User: What chemical problem does this site pose for a binder?

Reply: The target, a tetratricopeptide repeat-containing protein from Enterobacterales, presents helices and loops where hydrophobic side chains lie among polar and charged ones. A binder has to cover the greasy patches without crowding them or burying polar groups that lack partners.

User: The target sequence is: MPGLNPLIISKINEANNLYKDGDIDGAVKSYITILDELDEAPGGRYKSTEARLIVMSLYKIYFSREDFLLAKKWAEEAFKFDVPERATSELINLGAAHLKLGEFNEAYECFLKAYEKGNQRAFREEDPVNRHGFNRHLRVI

The starting design, a 63-residue minibinder, is: MKLTEEEKEEVRRGARLYEENPEAMTTEETGRVAMLAVAVLATGDSDDELYELVLDFLDYWMP

The two are predicted to dock like this:
């Protein structure tokens, strides 16, 4: 089921604007409220593509604030969704959180799985060159 | 669900505009592009080029 809900999209957009205006705590509170709302939908939050995007953004927010325990928590939450076959970002994110926490074996396992899944594509997608589609052999996802 | 070719062109155009000049887009226009981008992500109904534009849009639109 697609998560095509204009009201949810509008609420995400408002939360994104709070973040961009520097109200990080307000943005996080808004994202959590949206996730709670999506839990009331049929199938709960884990069937919502919007919720998956929010969870990945919460990871990035806490990672950028150097709260690596919370970053790891949200990186782990991402695995509860129906992750597309070609997606590797959840493994890269969890691996990065592990690395920052000194959990090196766990980080290595995440990165190895991402590498196997993407045949080197996972690490190249974090490369600025790939953001503009200049290297089509490395674009997957 | 599947996007029509018109919807695919709409999100392609909007994603490029948002990347170049998000201030030229109204809240309503941004919301429409975001909804279509989410649909592309949820369904996987796109070629690689459109998919990359959608991922770029989402990276700019979300934190």
């Amino acid at each position: 089921m697609p998560g095509l809900n204009p009201l949810i999209i509008s609420k995400i957009n408002e939360a994104n604007n709070l973040y961009k205006d520097g109200d990080i705590d307000g943005a996080v509170k808004s994202y959590i409220t949206i996730l709670d709302e999506l839990d009331e939908a049929p199938g709960g939050r884990y069937k919502s593509t919007e919720a998956r995007l929010i969870v990945m953004s919460l990871y990035k927010i806490y990672f950028s604030r150097e709260d690596f325990l919370l970053a790891k928590k949200w990186a782990e939450e991402a695995f509860k969704f129906d992750v597309p076959e070609r997606a590797t970002s959840e493994l890269i994110n969890l691996g990065a959180a592990h690395l920052k926490l000194g959990e090196f074996n766990e980080a290595y396992e995440c990165f190895l799985k991402a590498y196997e899944k993407g045949n080197q594509r996972a690490f190249r997608e974090e490369d600025p060159v790939n953001r503009h589609g200049f290297n089509r052999h490395l674009r997957v996802i | 669900m599947k996007l029509t070719e018109e919807e695919k062109e709409e999100v392609r155009r909007g994603a490029r505009l948002y990347e170049e000049n998000p201030e030229a887009m109204t809240t309503e226009e941004t919301g429409r592009v975001a909804m279509l981008a989410v649909a592309v992500l949820a369904t996987g109904d796109s070629d690689d080029e459109l998919y990359e534009l959608v991922l770029d849009f989402l990276d700019y639109w979300m934190p």

How does it sit, and what is the evidence?

Reply: Its second and third helices and its C-terminal tail make most of the contacts. All structures and binding outcomes here are computational estimates, and none has been measured. Each mutant carries one substitution in the binder and is compared with the running best, initially the starting design.

User: Assume M35E were introduced. Is binding to the target predicted to drop?

Reply: No, it's predicted to rise. In the binder's second helix, M35 packs against the target's L4 and P6, whereas glutamate lies against P6 and I9. Its carbon stem may supply enough packing while its charged tip stays in water, though that is an inference. This mutant becomes the running best.

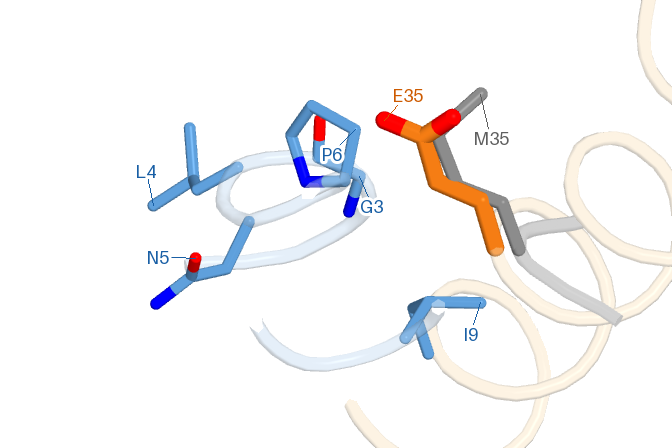
M35E near the target's L4, P6 and I9, with the old side chain gray, the new one orange and target residues blue. Only one of the repeated predictions is pictured each time, with dashes for its possible hydrogen bonds; the text follows the consensus of the predictions, so the two can differ.

User: I'm worried P63L might wreck binding. Should I be?

Reply: Yes, binding is predicted to worsen. The binder's terminal proline nestles among the target's Y19, Y31, S57 and I61. Leucine keeps those neighbours, but its backbone hydrogen bond moves from the target's S57 to K60, and the binder's L58 and D59 lose their contacts. Leucine's shape may suit this pocket less well.

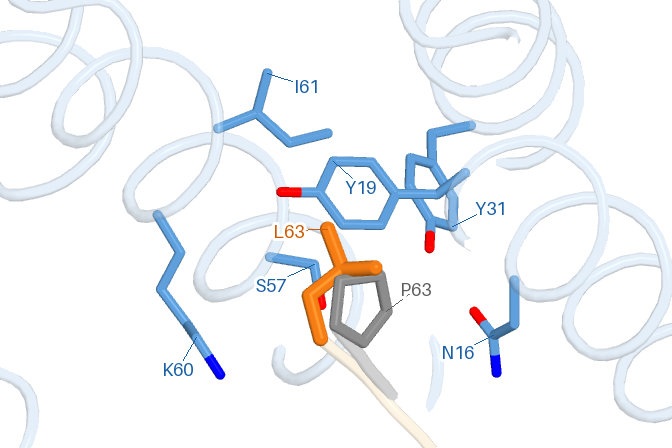
P63L with the target's Y19, Y31, S57, K60 and I61.

User: Will A34V let the binder engage the target more strongly?

Reply: No, the prediction is much less strongly. The binder's A34, in the second helix, only grazes the target's I9. Valine packs against it, but the binder's Y18 and V38 lose contacts with the target's K20 and E50. The added bulk probably props the two surfaces apart.

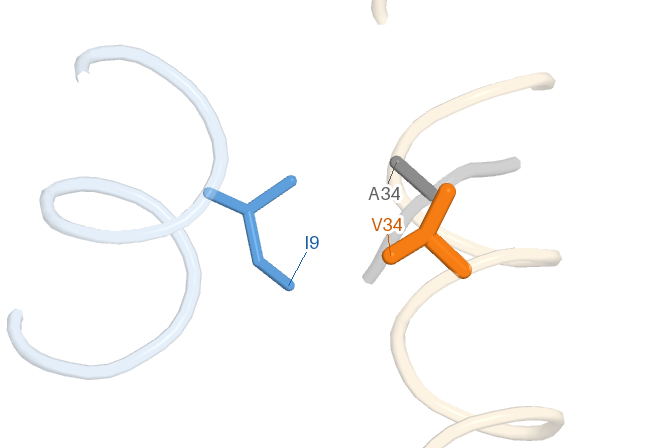
A34V beside the target's I9.

User: Is the interaction with the target likely to be reinforced by M62F?

Reply: No, it is predicted to be undermined. In the binder's tail, M62 rests on the target's I12, L53 and I54. Phenylalanine keeps these and reaches S57, but the binder's neighbouring P63 loses its packing and hydrogen bond there, bonding to the target's K60 instead. A rigid ring may displace the tail where flexible methionine fits.

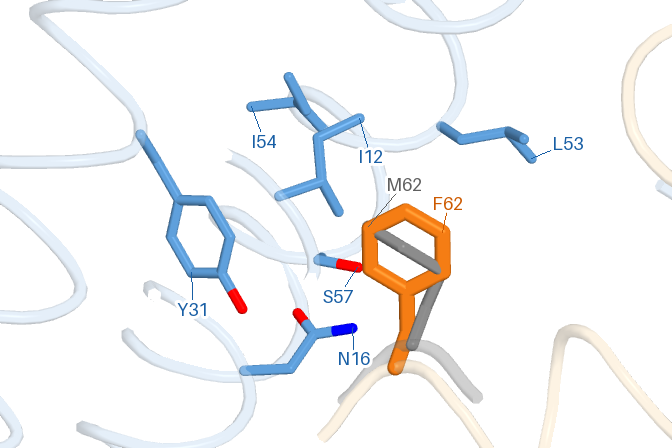
M62F among the target's I12, L53, I54 and S57.

User: Assume E52R were introduced. Is binding predicted to drop?

Reply: No, it's predicted to stay level. The binder's E52, in the third helix, just brushes the target's R136, and arginine only skims H137, R139 and V140. Some contacts shift elsewhere, but the position seems too peripheral for a charge reversal to matter. The running best still carries M35E alone.

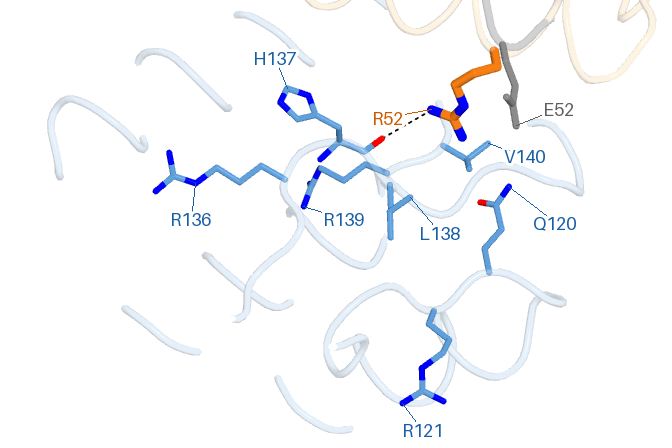
E52R near the target's R136, H137, R139 and V140.

User: I'm worried about P63E. Should I be?

Reply: Yes, binding is predicted to worsen sharply. Glutamate gives up proline's packing against the target's Y19, Y31, S57 and I61, along with the backbone hydrogen bond, and makes only glancing contact with Y19, K20 and K60. A carboxylate is presumably too costly to bury in this largely hydrophobic pocket.

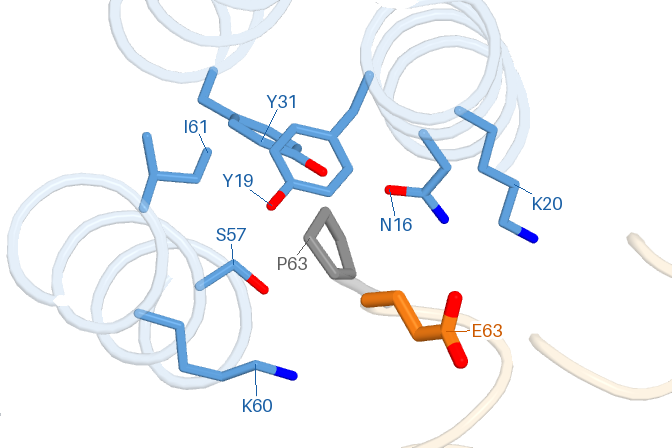
P63E with the target's Y19, K20, Y31, S57, K60 and I61.

User: Will D59E let the binder engage the target more strongly?

Reply: No, about as strongly in the prediction. The binder's D59, in the third helix, forms a salt bridge with the target's K60, while the longer glutamate finds no lasting partner. The bridge appears dispensable, as ion pairs often are when water can replace them.

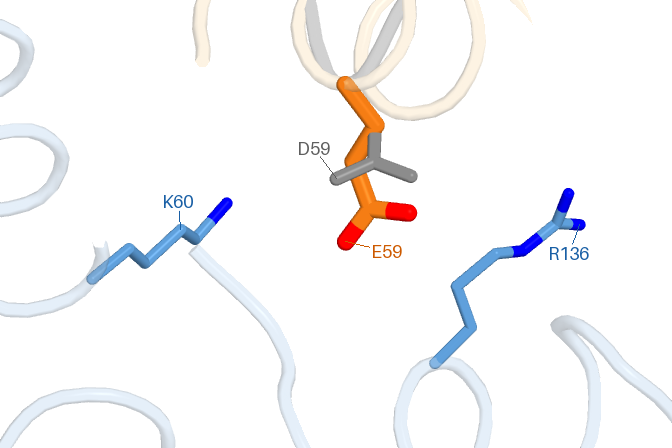
D59E near the target's K60 and R136.

User: Is the interaction likely to be reinforced by E52D?

Reply: No, it is predicted to be left as is. The shorter acid loses glutamate's faint touch on the target's R136, and the binder's L55 slips off the target's I141, at no evident cost. Together with the arginine result, this suggests that binder position 52 contributes little.

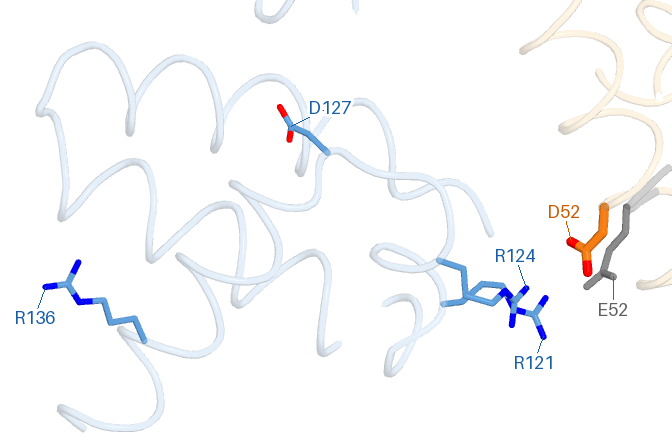
E52D near the target's R121, R124, D127 and R136.

User: Assume P63I were introduced. Is binding predicted to drop?

Reply: No, it's predicted to hold level. Isoleucine keeps proline's packing partners and adds the target's N16 and K20, perhaps offsetting contacts lost by the binder's Y18 and L58. Like leucine, it moves the backbone hydrogen bond to the target's K60, so that switch alone cannot explain leucine's poorer result. Side-chain shape may be the difference. Proline stays.

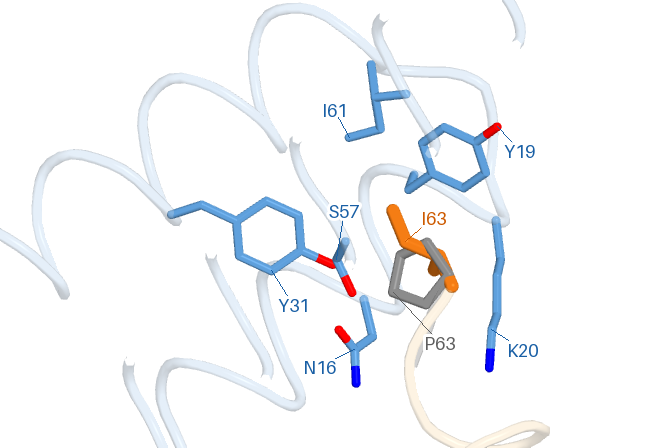
P63I among the target's N16, Y19, K20, Y31, S57 and I61.

User: I'm worried A34L might wreck binding. Should I be?

Reply: Yes, predicted binding is far worse. Where alanine hardly reaches the target's I9, leucine presses on both L4 and I9, and the whole binder shifts. Its V38 loses the target's E50, and its L41 moves from the target's T49 toward R52. As with valine, there seems to be too little room.

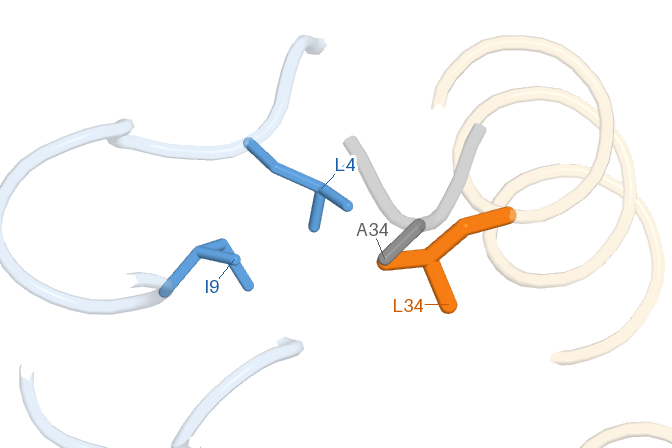
A34L beside the target's L4 and I9.

User: Will L41F let the binder engage the target more strongly?

Reply: No, it is modelled to bind far less strongly. The binder's L41, in the second helix, sits on the target's T49 and L53. Phenylalanine adds packing with the target's R52 and M56 and a backbone hydrogen bond to R52, yet the binder's V38, L55 and P63 all lose contacts. The ring probably makes room for itself at the expense of the wider fit.

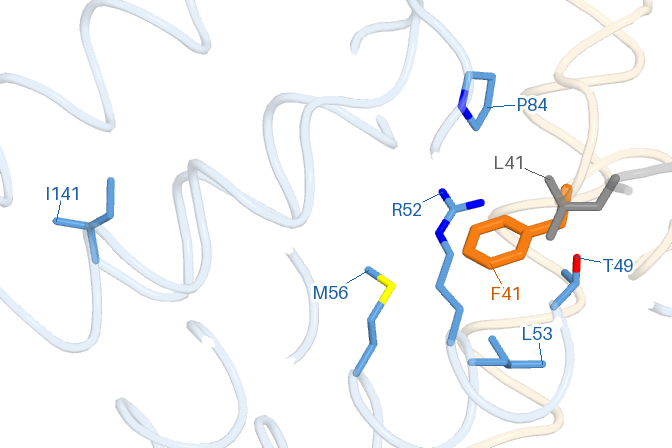
L41F with the target's T49, R52, L53 and M56.

User: Is the interaction likely to be reinforced by G31E?

Reply: Yes, it is predicted to be reinforced. The binder's G31, in the second helix, scarcely touches the target's I9. Glutamate packs against I9, S10 and N13 and hydrogen-bonds to the latter two. It plausibly fills a gap with matching chemistry, and may also steady the helix better than glycine. The running best now carries M35E and G31E.

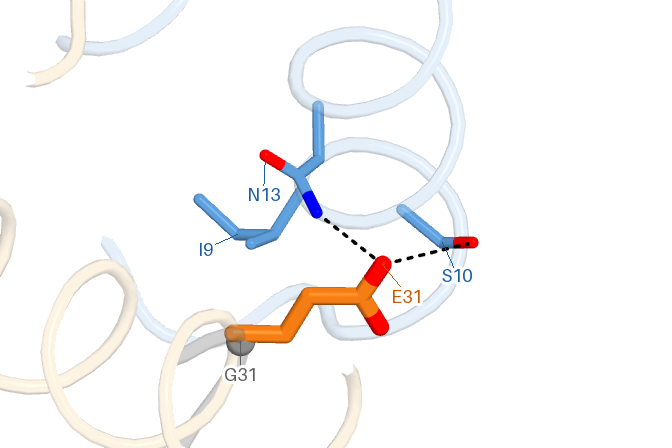
G31E with the target's I9, S10 and N13.

User: Assume Y18F were introduced. Is binding predicted to drop?

Reply: No, it's predicted to stay level. Y18, in the binder's first helix, hydrogen-bonds to the target's K20. Phenylalanine lacks the hydroxyl and keeps no stable contact. That bond thus seems to add little, and its loss is unlikely to explain the results at binder position 34.

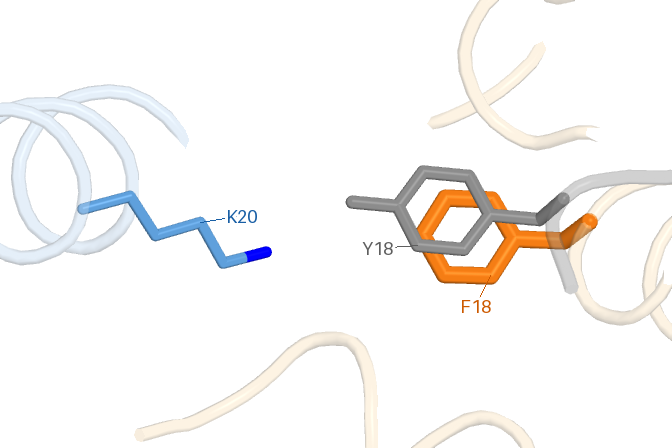
Y18F near the target's K20.

User: I'm worried about L41D. Should I be?

Reply: Yes, binding is predicted to worsen. Aspartate trades leucine's packing on the target's T49 and L53 for a salt bridge with the target's R52. The binder's Y51 and L55 also lose their contacts with the target's I141. The new ion pair apparently cannot repay the lost hydrophobic fit.

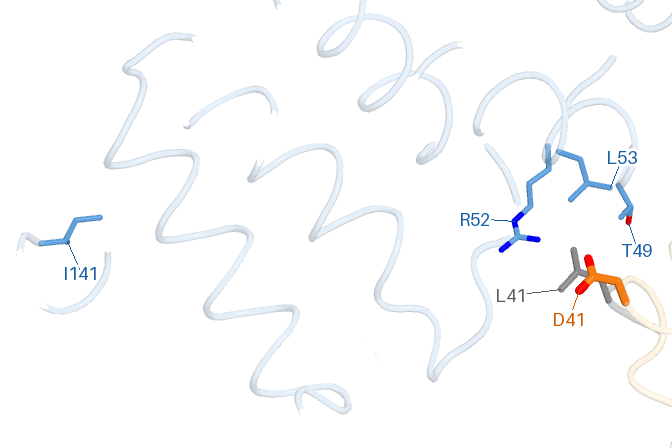
L41D with the target's T49, R52, L53 and I141.

User: With G31E in place, will A34V let the binder engage the target more strongly?

Reply: No, less strongly in the prediction, though the penalty is milder than before. Valine again packs on the target's I9, which alanine only grazes. The binder's E31 loses its hydrogen bond to the target's S10 and its packing on N13, suggesting that bulk here disturbs the neighbouring helical turn.

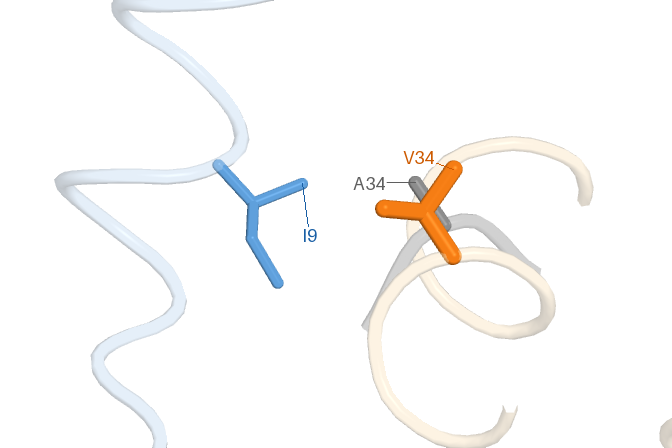
A34V next to the target's I9.

User: Is the interaction likely to be reinforced by A39L?

Reply: No, it is predicted to be left as is. At this spot in the binder's second helix, alanine and leucine both pack on the target's L4. The extra carbons find no new partner and presumably have open space to occupy. Alanine is kept.

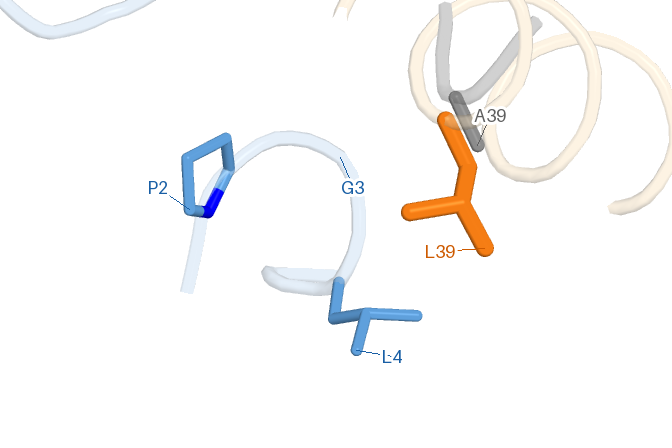
A39L near the target's P2, G3 and L4.

User: Assume Y51S were introduced. Is binding predicted to drop?

Reply: No, it's predicted to stay level. Y51, in the binder's third helix, lies against the target's R86 and hydrogen-bonds to the backbone of I141. Serine keeps neither contact. Both partners are in target loops, which may be too mobile to offer much grip. Tyrosine remains in the running best.

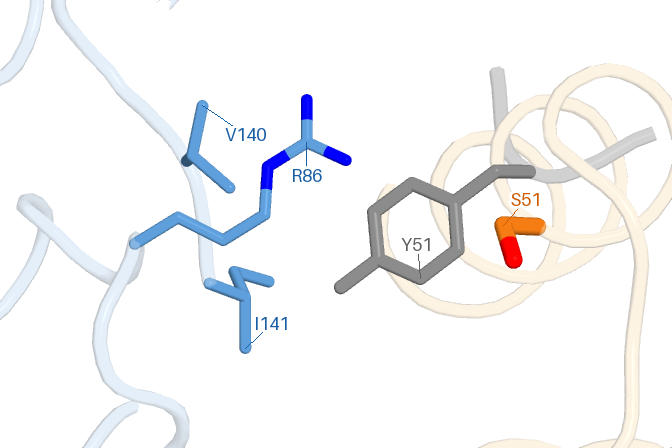
Y51S near the target's R86, V140 and I141.

User: I'm worried L41A might wreck binding. Should I be?

Reply: Yes, binding is predicted to weaken. Alanine loses leucine's packing on the target's T49 and L53, leaving just a backbone hydrogen bond to the target's R52. Since smaller, charged and bulkier residues all fare worse, the position seems to need a hydrophobic side chain of about leucine's size.

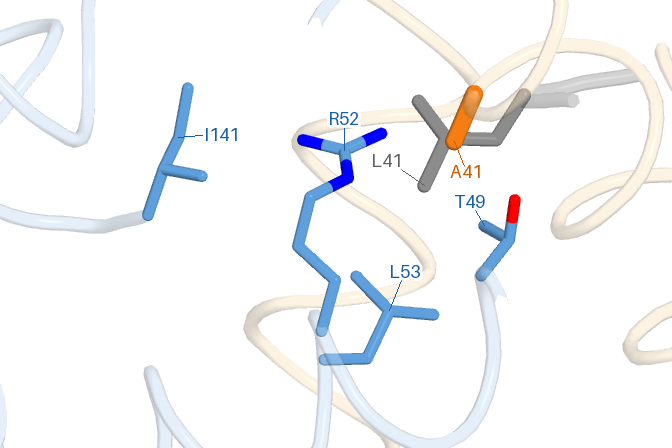
L41A with the target's T49, R52 and L53.

User: Will P63F let the binder engage the target more strongly?

Reply: No, far less strongly in the prediction. Phenylalanine lies against the target's Y19 and K60 but loses proline's contacts with Y31, S57 and I61. New polar contacts with the target's R86 and R121 don't rescue it. The ring is probably too large to enter the pocket.

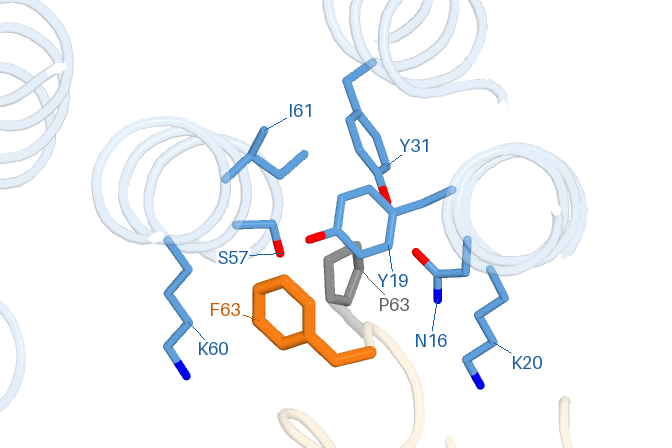
P63F with the target's Y19, Y31, S57, K60 and I61.

User: Which design comes out best overall?

Reply: The one carrying M35E and G31E, which is predicted to bind far better than the start, with a confidently modelled interface. In that model, the binder's E31 keeps both hydrogen bonds, while its E35 settles against the target's L4.

Its sequence is: MKLTEEEKEEVRRGARLYEENPEAMTTEETERVAELAVAVLATGDSDDELYELVLDFLDYWMP

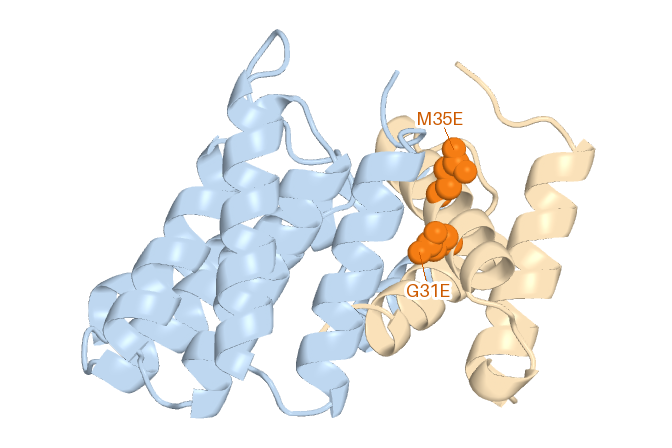
The final complex, with the target pale blue, the binder pale orange and the side chains changed by G31E and M35E as orange spheres.

User: So what does this target want from a binder?

Reply: The predictions favor a close hydrophobic fit with polar partners alongside it. On the binder's second helix, they favor glutamate at 31 to meet the target's S10 and N13, glutamate over methionine at 35, small alanine at 34, and leucine at 41 against the target's T49 and L53. In the tail, they favor methionine over phenylalanine at 62, and proline or isoleucine at 63 for the pocket formed by the target's Y19, Y31, S57 and I61. The binder's V38 and W61 also pack against the target, but their importance is untested.

Binder positions 18, 39, 51, 52 and 59 tolerate the substitutions tried. The predictions argue against extra bulk at 34, aromatic rings at 41, 62 or 63, acids at 41 or 63, alanine at 41 and leucine at 63. A new contact seems to pay only when the surrounding fit survives.